Side-chain substitutions in a minibinder against Xanthomonas acyl carrier protein

The starting design is a 76-residue helical minibinder that lays its second and third helices against an acyl carrier protein from Xanthomonas. All structures here are computed, and each change in binding is a prediction that no measurement has confirmed.

Target sequence: MSPRERQLIDLLQTFLGGGAPTVAPQSRFDALGLDSLSSLRFARKAEEALGVEVDLEWFYDHPTVEELARHLDMLEGAPVAAADQESAL

Starting design: MSEEEWEELEKLLEELKELLKKDDDPYIRDYIQLIEDFKEYVNENPEDEEEPEELYEYLVRSIKKFLKRYKKKKKQ

Modelled complex:
Amino acid sequence: MSPRERQLIDLLQTFLGGGAPTVAPQSRFDALGLDSLSSLRFARKAEEALGVEVDLEWFYDHPTVEELARHLDMLEGAPVAAADQESAL
Amino acid sequence: MSEEEWEELEKLLEELKELLKKDDDPYIRDYIQLIEDFKEYVNENPEDEEEPEELYEYLVRSIKKFLKRYKKKKKQ
């Protein structure tokens, strides 16, 4: 489980509350009960909590936690940790 | 929310509906539904003053970004 997946899972569990299904990386946002309005509300809260721009469209293009997390990692231009390790060779 | 904010949202809704007539785009369909759901949410929760304003700003920004990309793609 990647750090971004854990962040999204924690945010989703907090947003959905104590009666919600267990959130996993393969969980679909619609299967968790996010409708159009709650997706809007979650997207705004996620943007605030993560400190990065989050587009509502990404929830449609990347409908699972793991897919959205992968997209966020790609866009953030995280330090090329794998490339850095290669350089240390 | 101000009359100006509602007018902006209605303008965006009309534009999305016109585009949907030309192109059955699932994102356009979803944004139309979302605008309608947002309006109901605000009407049903008149005592909540802060979240509707924050959601409005986020929603309008999202729609405008989508339309800019959609029109650029269509220009080709």

At the centre, binder Leu34, Leu55, Tyr58 and Leu59 gather around target Leu40, and Tyr58 also hydrogen-bonds to the target backbone. To one side, binder Tyr27, Tyr31 and Phe66 meet target Glu57; to the other, Tyr41 rests on target Leu37. Binder Glu51 and Glu54 pair with target arginines, while Arg61, Lys65 and Arg69 face acidic target residues. Each mutant is built on the running best, initially this design, and compared with it.

The Gln33→Ala + Glu54→Met change is predicted to be neutral for binding. Binder position 33 has no steady contact in either form. On helix 3, methionine gives up the salt bridge to target Arg44 but still lies against that side chain, whose stem offers a nonpolar surface. The bridge may therefore be dispensable.

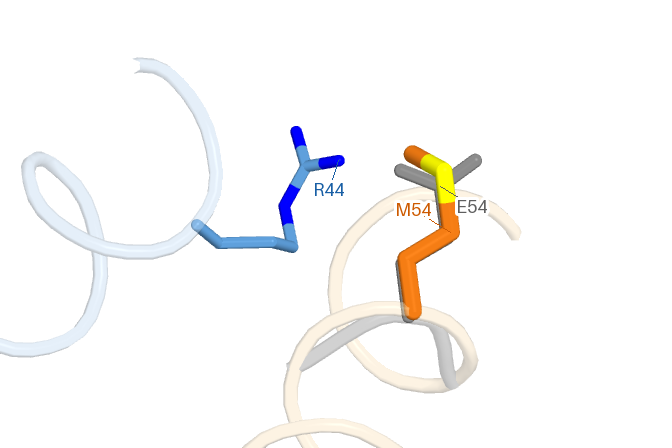
Glu54→Met beside target Arg44, with the old side chain gray, the new one orange and the target blue. Here and below, any dashes link polar atoms that lie close in one sampled model; some don't hold up in repeat predictions, and the text doesn't count them.

If Tyr27→Met + Glu54→Asp is applied to the binder, binding is expected to stay flat. On helix 2, Met27 covers target Glu57 and Tyr60 as the tyrosine did, without its hydrogen bond to target Asp61, suggesting that packing can suffice here. Asp54 keeps the bridge to target Arg44, though it sits near the like charge of target Glu48.

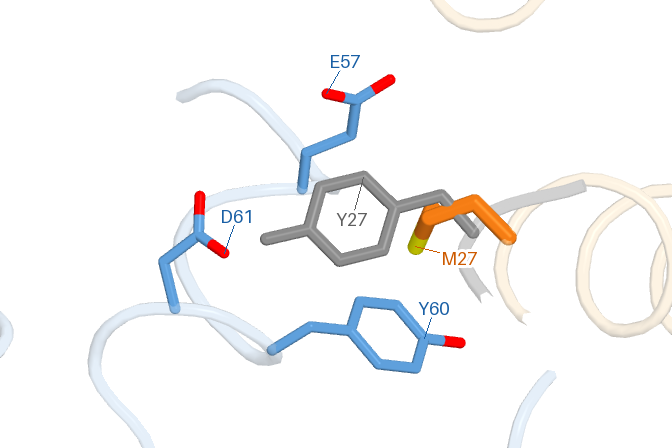
Tyr27→Met with target Glu57, Tyr60 and Asp61.

Assuming the binder acquires Ile28→Leu + Glu54→Arg, the modelled complex is about as stable as before. Neither residue at binder position 28 engages the target. Arg54 brings a positive charge against target Arg44 but finds a salt bridge to target Glu48, while binder Glu51 loses its bridge to target Arg41. These gains and losses may offset one another.

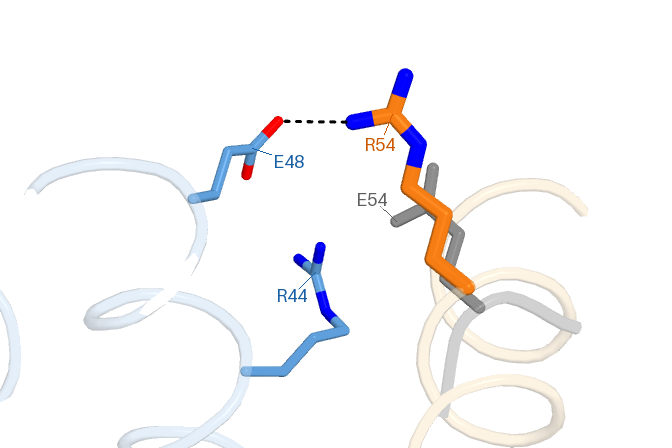
Glu54→Arg with target Arg44 and Glu48.

Glu54→Arg + Tyr56→Phe is computed to be binding-neutral. Binder position 56 stays out of the interface. Arg54 again lies on target Arg44, this time without reaching target Glu48, and binder Glu51 switches from target Arg41 to Arg44 and Lys45. The charged partners along this edge appear readily exchanged.

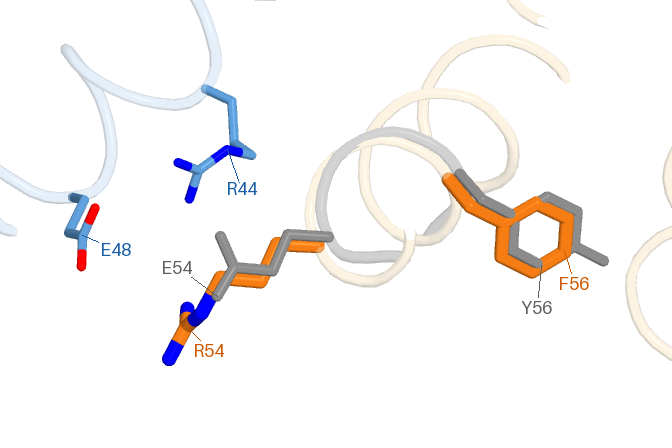
Glu54→Arg + Tyr56→Phe, with target Arg44 and Glu48.

Relative to the running best, Arg61→Glu + Arg69→Tyr is predicted to bind worse. These helix 3 arginines formed salt bridges, Arg61 with target Glu47 and Arg69 with target Asp55 and Glu57. Neither replacement holds a contact, and binder Tyr58 loses its hydrogen bond to the backbone of target Leu56. Stripping positive charge from opposite an acidic surface, and adding a carboxylate, is a plausible cause.

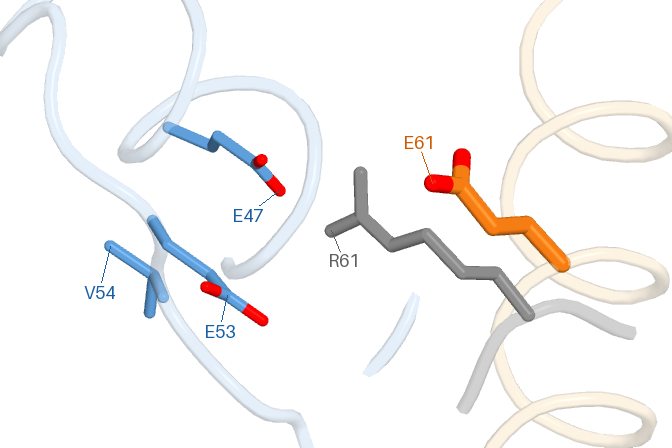
Arg61→Glu with target Glu47, Glu53 and Val54.

The binder bearing Asp30→Glu + Glu54→Arg is expected to hold the target about as well as the running best. Asp30, on helix 2, only grazed target Tyr60; the longer glutamate lies against that ring and hydrogen-bonds to target Ser36. Arg54 again trades a salt bridge for a like-charge approach to target Arg44. The added contacts bring no evident net benefit.

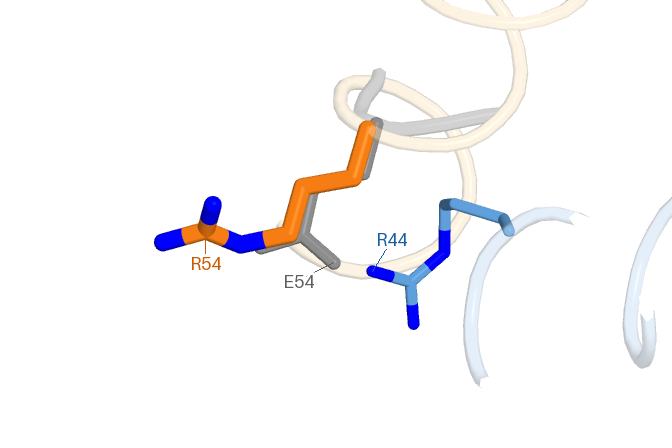
Glu54→Arg beside target Arg44.

The Tyr31→His + Leu55→Ala change hurts predicted binding. Tyr31 rested on target Leu56 and Glu57, whereas histidine makes no lasting contact. Leu55 filled the space among target Leu40, Arg41 and Arg44, and alanine only brushes Leu40 and Arg44. Both helices lose packing, and either loss could account for the decline.

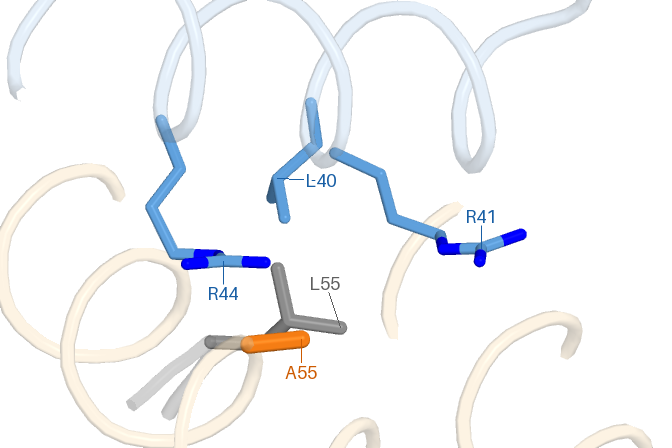
Leu55→Ala with target Leu40, Arg41 and Arg44.

If Leu34→His + Glu51→Ile is introduced, computed binding stays about level. His34 leaves target Leu40 but hydrogen-bonds to target Ser36 and Tyr60 and reaches target Leu56. Ile51 cannot keep the salt bridge to target Arg41, and binder Tyr58 loses a backbone hydrogen bond. The new polar contacts around Ser36, which binder Asp37 joins, may compensate.

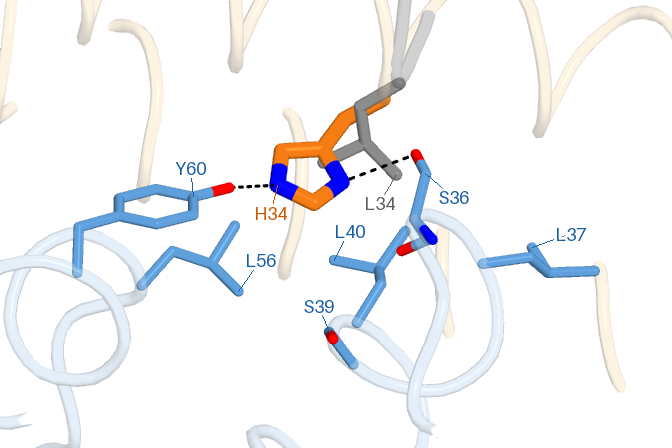
Leu34→His among target Ser36, Leu37, Ser39, Leu40, Leu56 and Tyr60.

With Tyr58→Phe + Arg61→Lys, the complex is predicted to be as stable as before. Phenylalanine lacks the hydroxyl that bonded to the backbone of target Val54 and Leu56, yet keeps the ring's packing on target Leu40, Ala43, Arg44 and Glu47. Lys61 preserves the salt bridge to target Glu47. The ring and the positive charge seem to be the useful features.

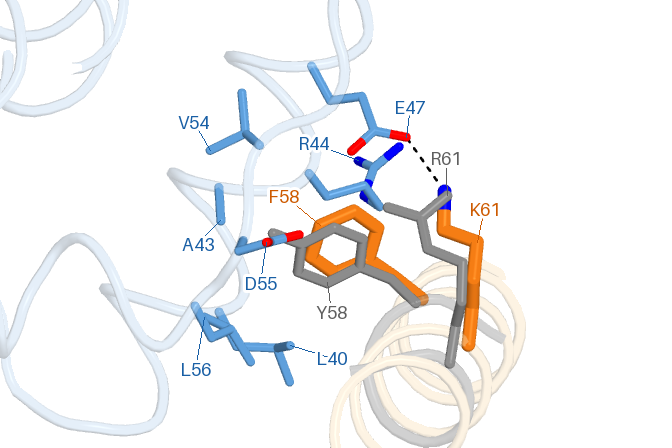
Tyr58→Phe + Arg61→Lys with target Leu40, Ala43, Arg44, Glu47, Val54, Asp55 and Leu56.

Tyr58→Asn + Phe66→Tyr is a predicted loss for binding. Asn58 keeps the backbone hydrogen bonds and touches target Leu40, but no longer covers target Ala43, Arg44 or Glu47. Tyr66 makes only glancing contact with target Glu57, and binder Leu34 slips off target Leu40. Alongside the phenylalanine mutant, this suggests that bulk at 58 outweighs hydrogen bonding, although Tyr66 may share the blame.

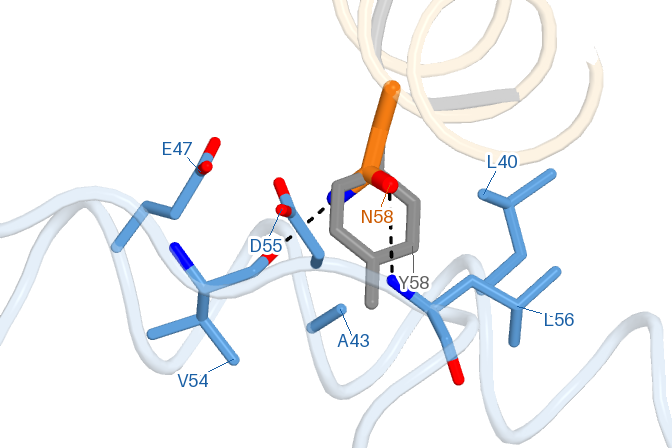
Tyr58→Asn with target Leu40, Ala43, Glu47, Val54, Asp55 and Leu56, the old binder laid onto the new pose.

Compared with the running best, Leu55→Gly + Leu59→Arg is expected to bind far worse. The mutant cannot be placed reliably on the target, so its contacts are unknown. Both leucines lay against target Leu40. Glycine would leave a cavity and tends to destabilise helices, while arginine would push a charge into a nonpolar patch near target Arg41 and Arg44.

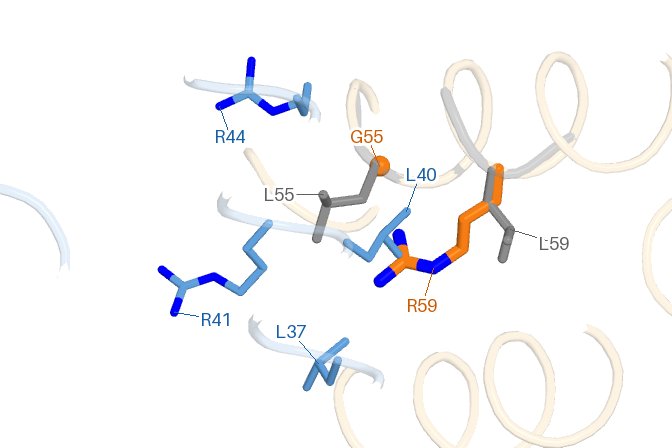
Leu55→Gly + Leu59→Arg laid onto the earlier design's pose, with target Leu37, Leu40, Arg41 and Arg44.

The binder carrying Asp37→Glu + Arg69→Phe is modelled to stick about as well as the running best. Asp37 hardly reached the target, whereas Glu37 hydrogen-bonds to the backbone of target Leu37. Phe69 abandons the bridges to target Asp55 and Glu57. Unless the new bond masks a cost, Arg69 is expendable, which points tentatively to Arg61→Glu in the earlier paired loss.

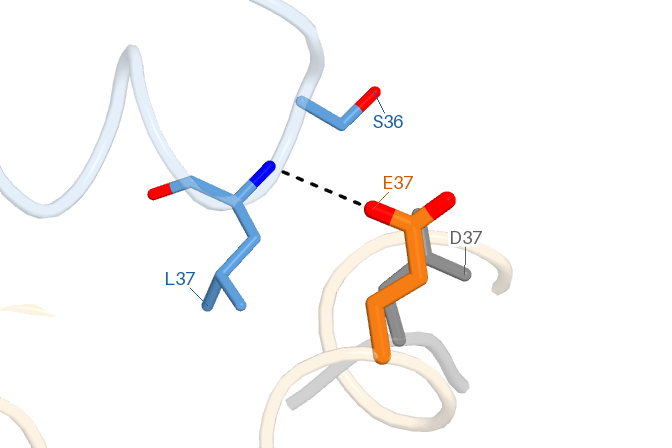
Asp37→Glu with target Ser36 and Leu37.

The Glu51→Gln + Leu55→Ile change is neutral for predicted binding. Gln51 lets go of target Arg41, but neighbouring binder Glu50 takes over the salt bridge. Ile55 packs only against target Arg41, losing Leu40 and Arg44. A nonpolar side chain of leucine's size may be adequate here even when it sits differently.

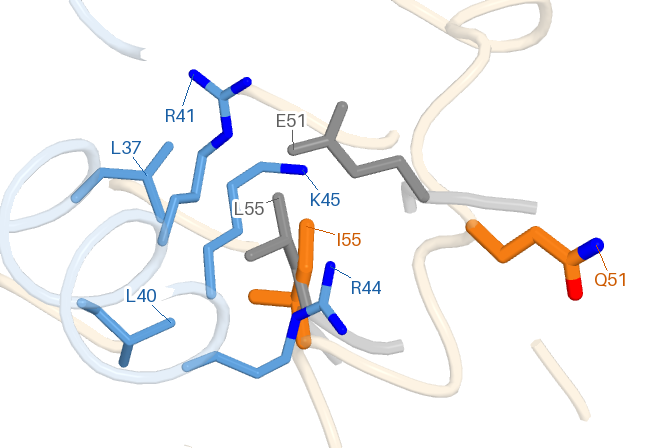
Glu51→Gln + Leu55→Ile with target Leu37, Leu40, Arg41, Arg44 and Lys45.

If the binder takes Asp37→Tyr + Glu51→Met, binding is predicted to go down. Tyr37 settles against target Ser36, and Met51 retains only a light touch on target Arg41 in place of the salt bridge. Other mutants lost that bridge without penalty, so a bulky ring at 37 is a suspect, but the contacts do not clearly explain the result.

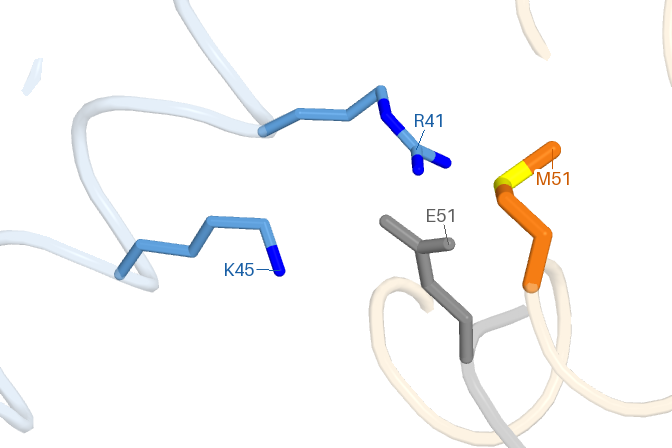
Glu51→Met with target Arg41 and Lys45.

Assuming the binder acquires Tyr41→Phe + Glu54→Leu, the complex is computed to be more stable. Phe41 lies on target Leu37 as the tyrosine did, Leu54 lies on target Arg44 without a salt bridge, and binder Tyr31 gains a hydrogen bond to target Glu57. Shedding polar groups may make these contacts cheaper to bury, and leucine favours helices. Methionine at 54 brought no gain in its pairing, however, and neither substitution is isolated. Both are carried forward as the running best.

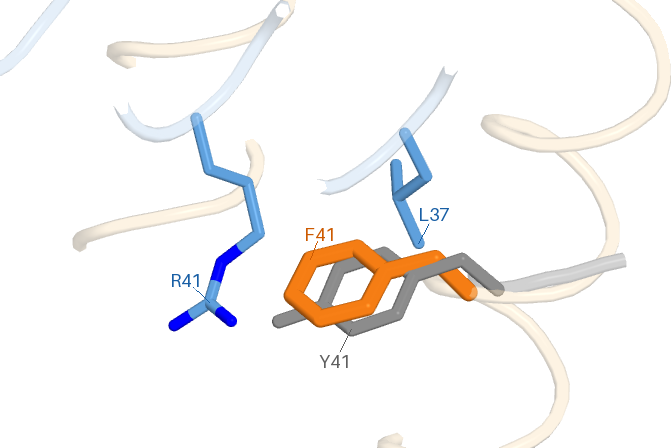
Tyr41→Phe with target Leu37 and Arg41.

Leu34→Asp + Leu55→Ala is a large predicted loss for binding. Asp34 hydrogen-bonds to target Ser36 and Tyr60, as histidine did, but supplies none of the packing that leucine or histidine offered. Ala55 merely skims target Leu37 and Leu40. The likely trouble is that target Leu40 loses cover from both helices while a charge arrives beside it.

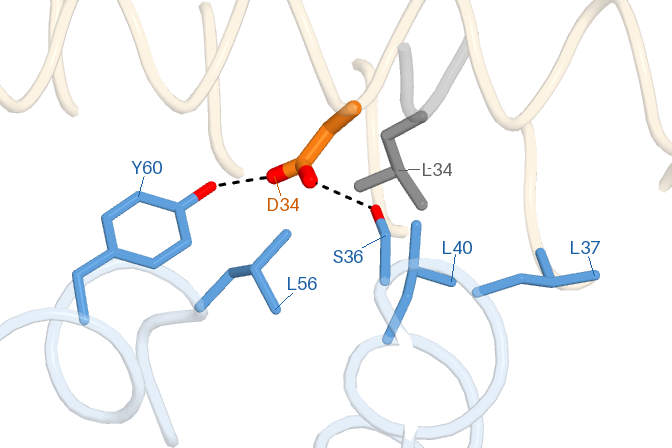
Leu34→Asp with target Ser36, Leu37, Leu40, Leu56 and Tyr60.

Relative to the running best, Asp30→Leu + Asp37→Ala is predicted to bind better. Leu30 packs against target Tyr60, Ala37 just touches target Leu37, and binder Tyr27 gains a hydrogen bond to the backbone of target Glu57. Glutamate at 30 also reached Tyr60 without a net gain, so the benefit may come from replacing charges beside nonpolar surface with helix-favouring residues. The shares cannot be separated, and both substitutions join the running best.

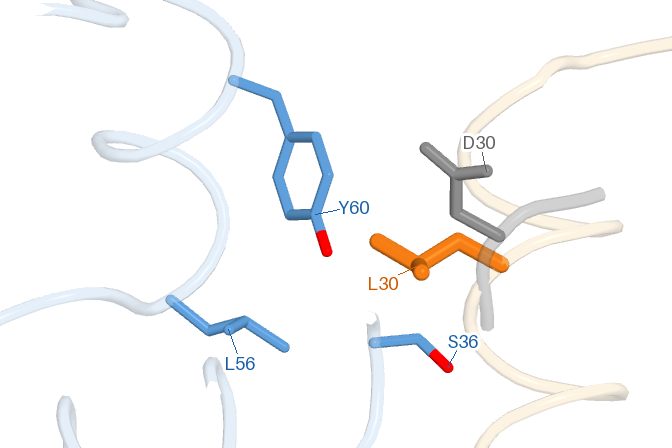
Asp30→Leu with target Ser36, Leu56 and Tyr60.

The binder bearing Tyr31→Glu + Phe66→Tyr is expected to hold the target far less well than the running best. Tyr31 packed against and hydrogen-bonded to target Glu57; glutamate instead confronts it with a like charge, and binder Tyr27 loses its new backbone bond. Position 66 only grazes target Glu57 in either form. Repulsion is the likelier explanation, though Tyr66 also appeared in an earlier weakened mutant.

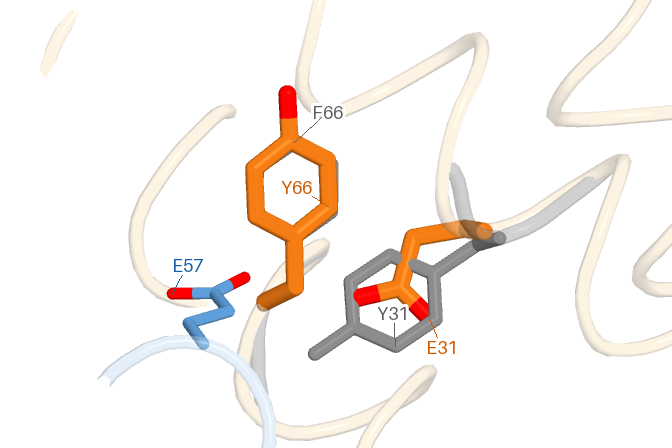
Tyr31→Glu + Phe66→Tyr beside target Glu57, the old binder laid onto the new pose.

The Glu18→Ala + Leu34→Phe change is computed to be neutral for binding. Binder position 18, on helix 1, makes no steady contact. Phe34 keeps target Ser36 and Leu40 and extends to target Leu56, while binder Tyr27 loses its bond to the target backbone. The site apparently has room for a ring but gains little from it.

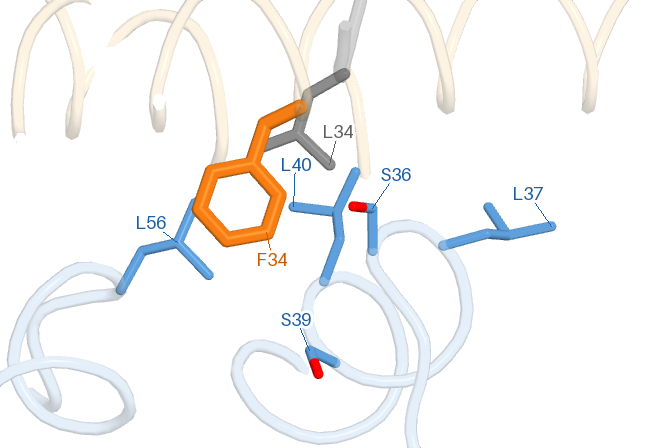
Leu34→Phe with target Ser36, Leu37, Ser39, Leu40 and Leu56.

The best design overall carries Asp30→Leu + Asp37→Ala + Tyr41→Phe + Glu54→Leu. It is predicted to bind far better than the starting design, with a confidently modelled interface.

Final design: MSEEEWEELEKLLEELKELLKKDDDPYIRLYIQLIEAFKEFVNENPEDEEEPELLYEYLVRSIKKFLKRYKKKKKQ

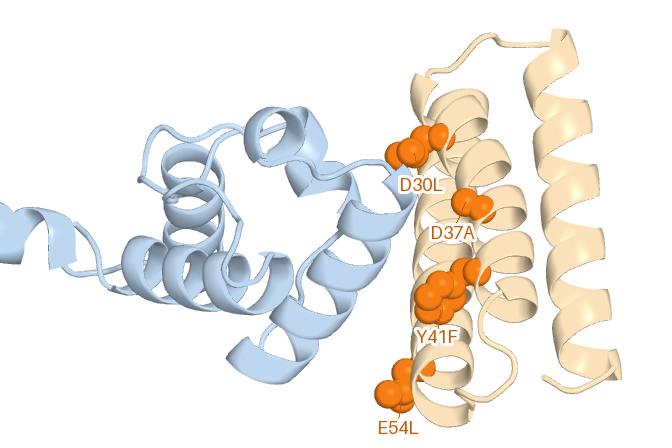
The whole final complex, with the target pale blue, the binder pale orange and the side chains that differ from the start as orange spheres.

Because substitutions came in pairs, preferences at single positions remain inferences. The predictions favour, above all, full cover around target Leu40: leucine or isoleucine at binder position 55, leucine at 59, an aromatic ring at 58, and leucine, phenylalanine or histidine at 34. Around this centre they favour uncharged packing, with binder Leu30 on target Tyr60, Phe41 on target Leu37 and Arg41, Leu54 on target Arg44, and a small alanine at 37. The target's acidic side is best met by tyrosine at 31, tyrosine or methionine at 27, and arginine or lysine at 61, whereas the salt bridges from 51, 54 and 69 appear replaceable.

The predictions argue against shrinking the side chains at 55 or 58, placing a charge at 34 or 59, or setting a carboxylate at 31 or 61 opposite the target's own. Tyrosine at 37 or 66 is suspect on weaker evidence. On this target, added hydrogen bonds seem a poor exchange for lost packing.